# Recognition of Dihydroneopterin Aldolase by a Minibinder

The target was dihydroneopterin aldolase from Pedomonas.

Target sequence: MTSSPTPLTGDVSSHSVNTTRRVFVRDLVVDAELGVLDSEKGRTQRVRLNLDVMTDASRPHHDEIGNVLCYAELADGMRRILASRHINLVETIADEIAAFTLGYPQALTVTVRVEKLDAVEGTEAVGVEITRTRNI

Starting binder sequence: QKEGDKDLFRSWARNLRKKGMSPEEAKQFLKNFHQGVLESGVEDGAEDRAEAIEEVYEELKAQ

Modelled complex:
């Protein structure tokens, strides 16, 4: 080999940086009022929530909670949405959770799964999953 | 469901205020939420949400 090899482009950066951080809430189960059937009105049923948020991590967090998207706040917000009123569709629940989450400036992409655990006999769960990305 | 919307927005806004956001910043958070719901095609209750946001904002300013 010759004495002057070409450096590898982009492979040998002298430092690295975070670009994104994924924050999540896994398997939050709540009792909520939802559904369009008469048998669903005036009572709660079990709903399972999963939230996955790709966040902007380009700034250092400095080990300070104020610098990151807090998963406890996300969980609290989801509980409050489901406690606010009777909501007819799991799709609406998913859309509201996504809209709430994207209110945080750090949130770039949100995936929300909403499952009814007791709706269809013989199933573990039925529901929807959506992904919403911030428009820039 | 106007009262449910106001209770939800009030609880979020108060939490944001505790974290140091101004009343105006908390209002903008609620407006962003409202716009996101509208963009999903959920138009039922849109006027009630808009009214609830303004009522909560006035409450925050009065504190």
């Amino acid at each position: 080999m010759t004495s002057s090899p070409t450096p590898l482009t982009g492979d040998v950066s002298s430092h690295s940086v975070n670009t994104t951080r994924r924050v999540f809430v896994r398997d939050l189960v709540v009792d909520a009022e939802l559904g369009v059937l008469d048998s669903e009105k005036g009572r709660t049923q079990r709903v399972r929530l999963n939230l996955d948020v790709m966040t902007d991590a380009s700034r250092p967090h400095h080990d300070e909670i104020g610098n990151v998207l807090c998963y406890a706040e996300l969980a609290d917000g989801m509980r409050r949405i489901l406690a606010s009123r009777h909501i007819n569709l799991v799709e609406t629940i998913a859309d509201e959770i996504a809209a709430f989450t994207l209110g945080y400036p750090q949130a770039l992409t949100v995936t929300v799964r909403v499952e009814k655990l007791d709706a269809v006999e013989g199933t573990e769960a039925v529901g929807v999953e959506i992904t919403r990305t911030r428009n820039i | 469901q106007k009262e449910g919307d106001k209770d939800l927005f009030r609880s979020w806004a108060r939490n944001l205020r505790k974290k140091g956001m101004s009343p105006e910043e908390a209002k903008q958070f609620l407006k962003n939420f409202h716009q996101g719901v509208l963009e999903s095609g959920v138009e039922d209750g849109a006027e009630d949400r808009a009214e609830a946001i303004e009522e909560v904002y006035e409450e925050l300013k009065a504190q």

All structures and binding changes described here were predicted by computation, not observed in experiments.

## The second helix and the loop after it

The first variant carried Gly45→Ala, at a binder loop position with no steady target contact. It ranked higher and became the parent sequence. Ala45 made no steady contact either, but binder Trp12 now reached target Gly77, and binder Val37 reached target Glu96. Alanine may have helped indirectly by restricting the loop's flexibility.

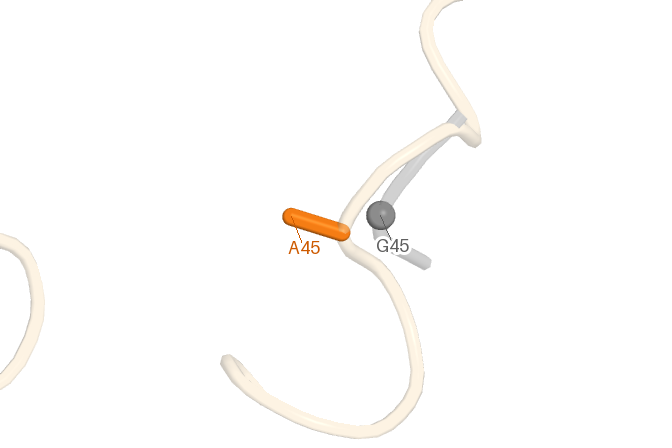
Gly45→Ala, with no target residue near enough to draw; in the close-ups, old side chains are gray, new ones orange and target residues blue. Throughout, dashed lines are the polar contacts of just the one model drawn; the text goes by what most predictions agree on, which may be fewer bonds.

Phe33→Leu replaced a ring on the binder's second helix that lay against target Glu96, Ala99 and Phe100. Predicted affinity fell sharply, and the mutation was discarded. The variant could not be placed reliably on the target, suggesting that the broad aromatic ring anchored the helix in a way leucine could not.

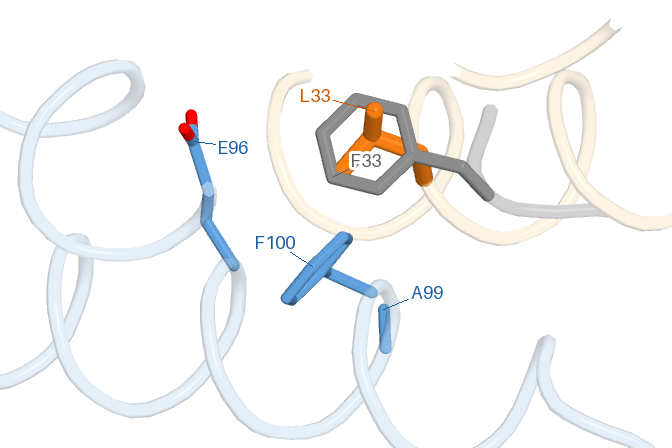
Phe33→Leu beside target Glu96, Ala99 and Phe100.

Farther along that helix, Ser40→Ala removed a hydroxyl from a residue that touched target Asp95 and hydrogen-bonded to target Arg132. The mutation was predicted to be beneficial and was kept. Ala40 retained only the Asp95 contact, so the hydrogen bond was apparently dispensable; alanine's stronger helical preference may have outweighed it.

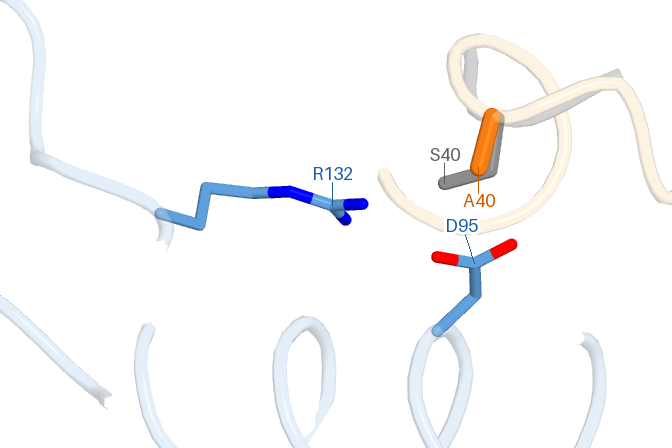
Ser40→Ala near target Asp95 and Arg132.

## The first helix and the flanking loops

Trp12→Leu shrank a side chain on the binder's first helix that rested on target Gly77, Ile81 and Phe100. This variant ranked lower and was dropped. Leu12 touched Arg80 and Phe100, while binder Lys19 lost its salt bridge to target Glu73. Leucine's branched shape may have seated the helix less well.

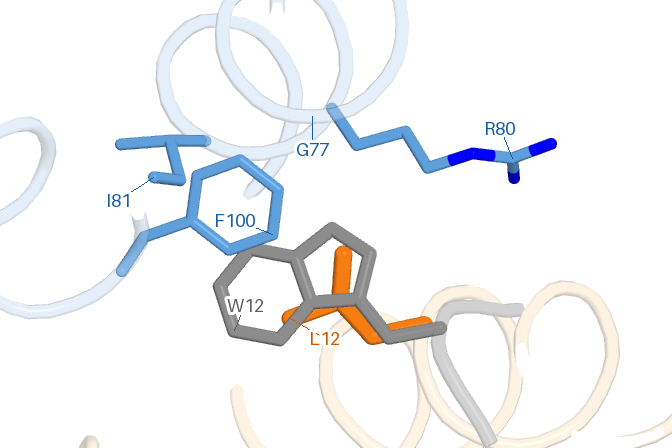
Trp12→Leu among target Gly77, Arg80, Ile81 and Phe100.

At the binder's N-terminus, Gln1→Ala shortened a residue lying against target Arg85. The change was predicted to be neutral, and the parent sequence stood. Ala1 had no lasting contact, implying that this probably mobile end contributed little.

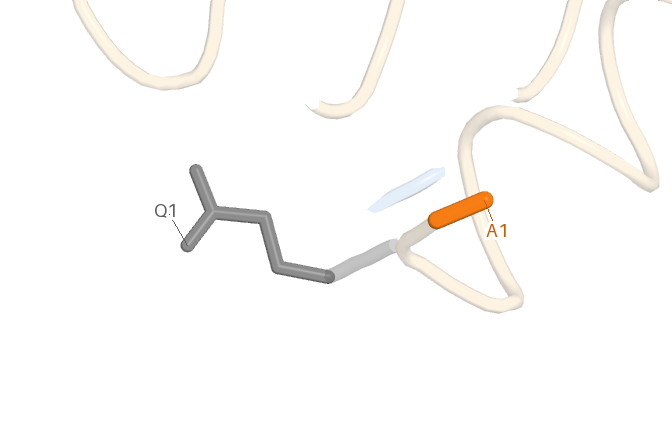
Gln1→Ala, with the old binder laid onto the new pose and no target residue near enough to draw.

Leu8→His put a polar ring on the binder's first helix, where leucine had nestled against target Arg80, Ile81 and Ser84. Predicted affinity fell, so leucine stayed. His8 hydrogen-bonded to the Arg80 backbone and touched Arg80 and Ser84, but lost Ile81. The polar bond probably did not repay the loss of nonpolar packing.

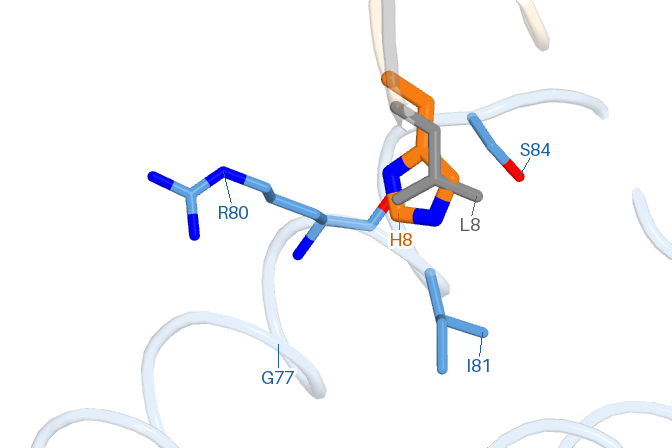
Leu8→His with target Gly77, Arg80, Ile81 and Ser84.

In the loop after the binder's second helix, Val42→His altered a residue that touched target Thr92. It was predicted to destabilize the complex severely and was not retained. Yet His42 kept Thr92 and added packing and a hydrogen bond with Asp95. These contacts did not explain the decline, though strain in the loop was one possibility.

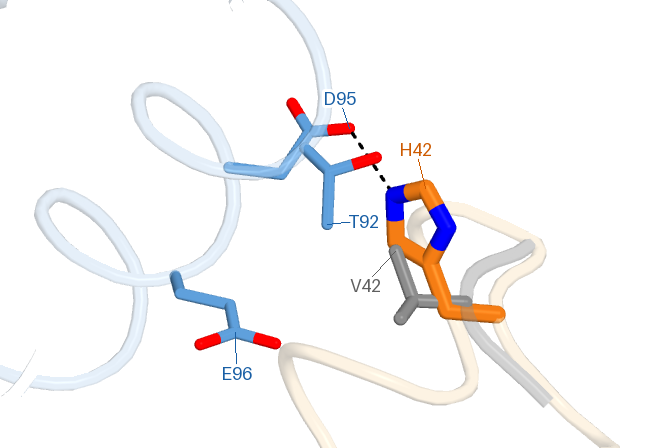
Val42→His near target Thr92, Asp95 and Glu96.

Asp5→Phe, early in the binder's first helix, replaced a carboxylate that only grazed target Arg85. Predicted affinity rose, and the variant became the parent sequence. Phe5 lay against Arg85, whose long side chain plausibly offered a good packing surface. Elsewhere, binder Asn15 gained a hydrogen bond to target Glu73, and binder Arg49 lost both its like-charge approach to Arg85 and its salt bridge to Glu96.

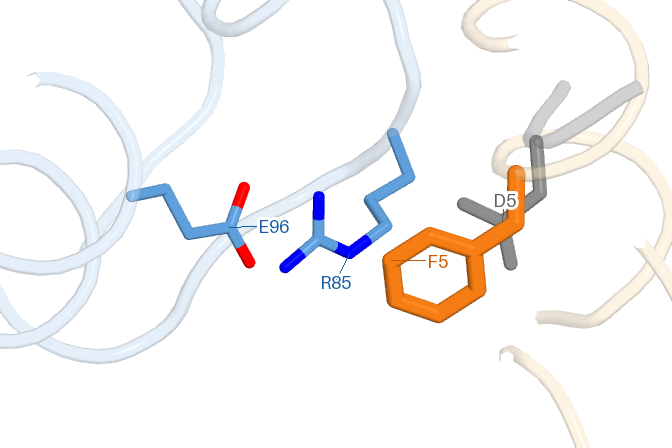
Asp5→Phe beside target Arg85 and Glu96.

Trp12→Ala removed the binder's indole ring from target Gly77, Ile81 and Phe100. The mutation was predicted to stabilize the complex and was carried forward. Ala12 touched only Phe100, but binder Leu8 shifted from Ser84 toward Gly77, and binder Ser11 gained a hydrogen bond to target Asp76, although Asn15 lost its bond to Glu73. A methyl group may have let the helix settle in a way that neither tryptophan nor leucine allowed, though leucine had been tested in an earlier parent sequence.

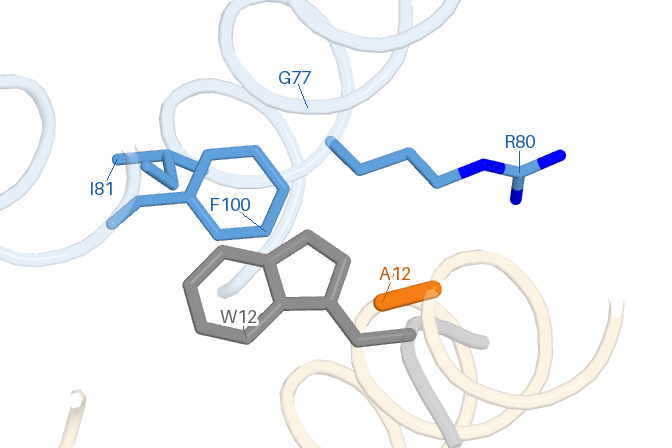
Trp12→Ala among target Gly77, Arg80, Ile81 and Phe100.

The next variant combined Phe5→Tyr and Ala12→Asp, at binder residues touching target Arg85 and Phe100, respectively. It ranked far lower, and neither mutation was kept. Tyr5 hydrogen-bonded to Arg85 and Glu96, and Asp12 formed a salt bridge with Arg80, while binder Ser11 lost its bonds to Asp76 and Arg80. Burying a charge beside Phe100 may have been costly, but the two effects could not be separated.

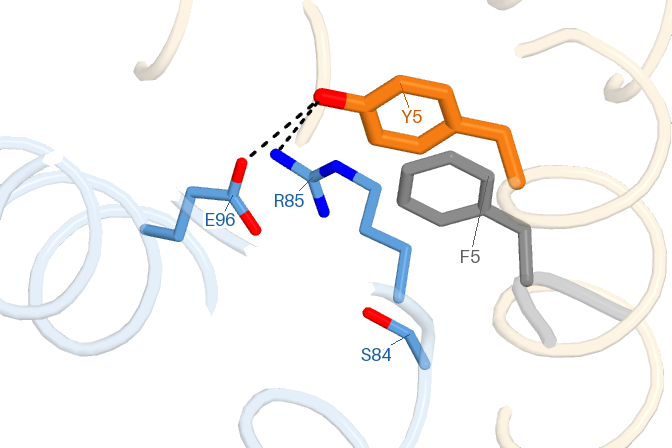
Phe5→Tyr with target Ser84, Arg85 and Glu96.

## The margins of the interface

Gln1→Ala was then paired with Lys27→Tyr. Binder Gln1 touched target Arg85, whereas Lys27, on the second helix, had no steady partner on the target. Together they were predicted to be beneficial, and both entered the parent sequence. Ala1 still touched Arg85, Tyr27 made no steady contact, and binder Asp44 no longer sat near the like-charged target Glu96. The earlier neutrality of Gln1→Ala hinted at an indirect role for Tyr27, but that mutation was never tested alone.

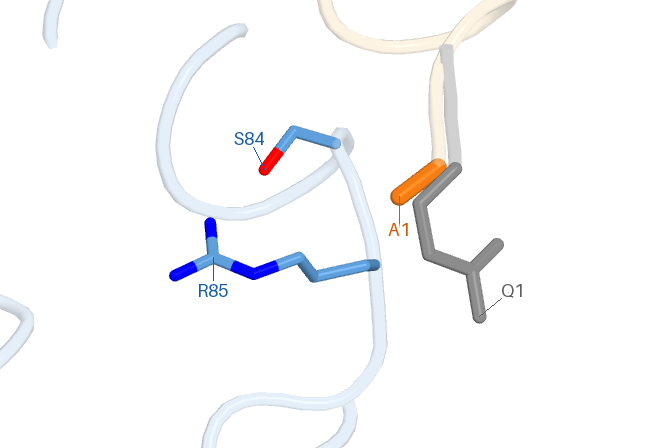
Gln1→Ala near target Ser84 and Arg85.

Ala40→Tyr placed a large ring where the binder's methyl group had met target Asp95. Predicted affinity was essentially unchanged, and alanine remained. Tyr40 spread across Asp95, Ala98, Ala99 and Arg132. This edge evidently had room for bulk, but covering more of it brought no net reward.

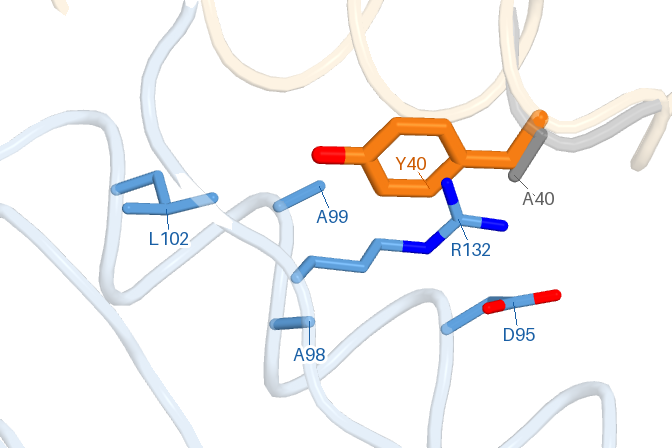
Ala40→Tyr with target Asp95, Ala98, Ala99, Leu102 and Arg132.

## The binder faces opposite target Glu73–Arg85 and Phe100–Tyr104

Leu8→Val shortened the binder side chain spanning target Gly77, Arg80 and Ile81. It was predicted to be deleterious and was set aside. Val8 no longer reached Gly77, and binder Phe5 lost target Ser84, although binder Asp7 gained a salt bridge to Arg80. Together with the histidine result, this suggested a need for both leucine's reach and its nonpolar character.

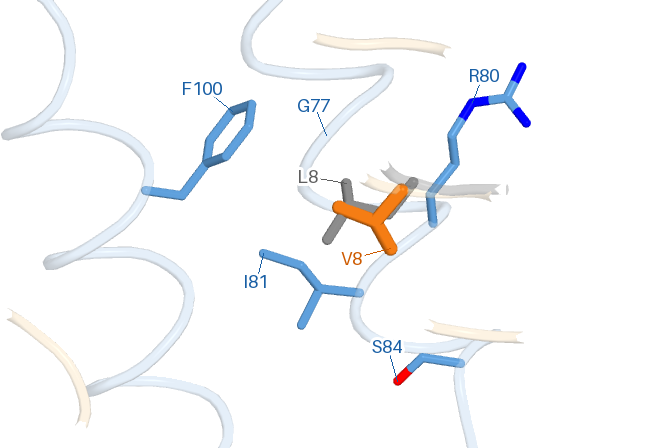
Leu8→Val among target Gly77, Arg80, Ile81, Ser84 and Phe100.

Lys19→Gly and Phe29→Tyr came together. Binder Lys19 had formed a salt bridge with target Glu73, and binder Phe29 had lain against target Phe100, Gly103 and Tyr104. Predicted affinity fell steeply, leaving the parent sequence unchanged. Gly19 lost the bridge and merely brushed target Gly66, while Tyr29 kept its packing and hydrogen-bonded to the Phe100 backbone. The missing charge, a helix-weakening glycine or a buried hydroxyl could each have contributed.

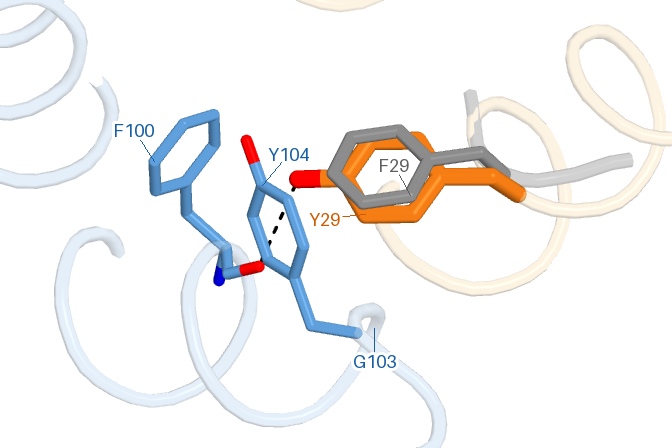
Phe29→Tyr against target Phe100, Gly103 and Tyr104.

Phe5→Leu exchanged the binder ring on target Ser84 and Arg85 for an aliphatic group. The variant ranked about level and was not adopted. Leu5 touched only Ser84, so the earlier gain over aspartate probably reflected nonpolar bulk or better helix formation more than a specific ring–arginine interaction.

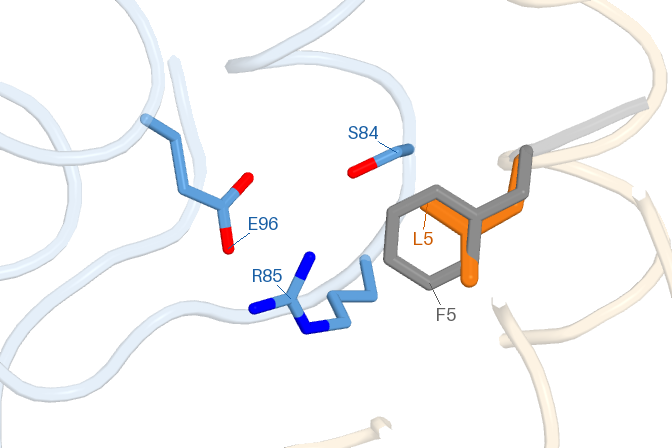
Phe5→Leu near target Ser84, Arg85 and Glu96.

Lys19→Thr removed the binder charge paired with target Glu73. This mutation was predicted to destabilize the complex, and lysine was retained. Thr19 had no steady target contact, although binder Leu8 newly reached target Phe100. As in the glycine-containing variant, losing the salt bridge was a likely cost, perhaps compounded by a poorer helix-forming residue.

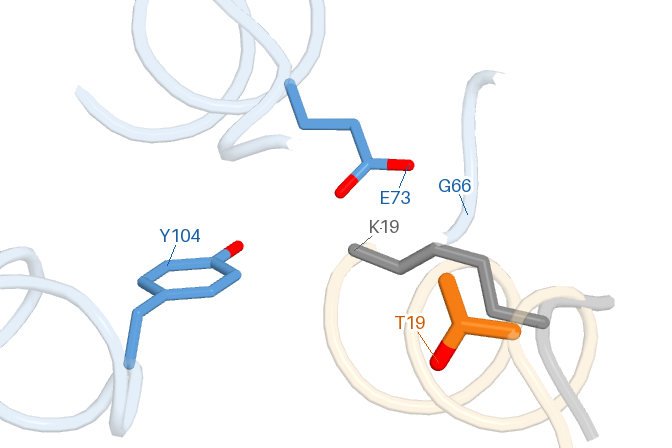
Lys19→Thr with target Gly66, Glu73 and Tyr104.

## The complex as a whole

The best design carried Gln1→Ala, Asp5→Phe, Trp12→Ala, Lys27→Tyr, Ser40→Ala and Gly45→Ala. It ranked far higher than the starting binder, and its interface was predicted with confidence.

Final binder sequence: AKEGFKDLFRSAARNLRKKGMSPEEAYQFLKNFHQGVLEAGVEDAAEDRAEAIEEVYEELKAQ

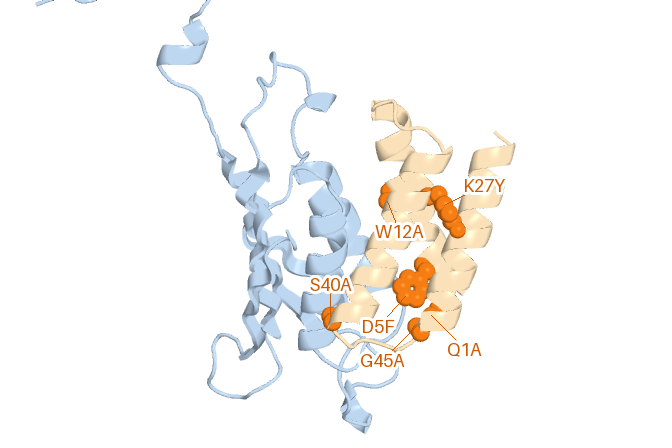
The final complex, with the target pale blue, the binder pale orange and side chains that differ from the start as orange spheres.

Against this target, the predictions favored nonpolar packing on the helices bearing Ile81 and Phe100. They favored binder Phe33 over target Glu96, Ala99 and Phe100, binder Leu8 across target Gly77, Arg80 and Ile81, and a small alanine at binder position 12 facing Phe100. Binder Phe29 covered target Phe100, Gly103 and Tyr104, though it was never varied alone. Phenylalanine or leucine suited position 5 near target Ser84, while position 40 accepted alanine or tyrosine. Beyond the helices, alanine was preferred to glycine at position 45.

Among polar contacts, the predictions supported binder Lys19 opposite target Glu73, and the best design also had binder Ser11 bonded to target Asp76 and Arg80. They disfavored leucine at position 12 or 33, valine at 8 and histidine at 8 or 42. Every variant that put a hydrogen-bonding group in place of a nonpolar contact at position 5, 8, 12, 29 or 42 ranked lower, even though new polar bonds formed.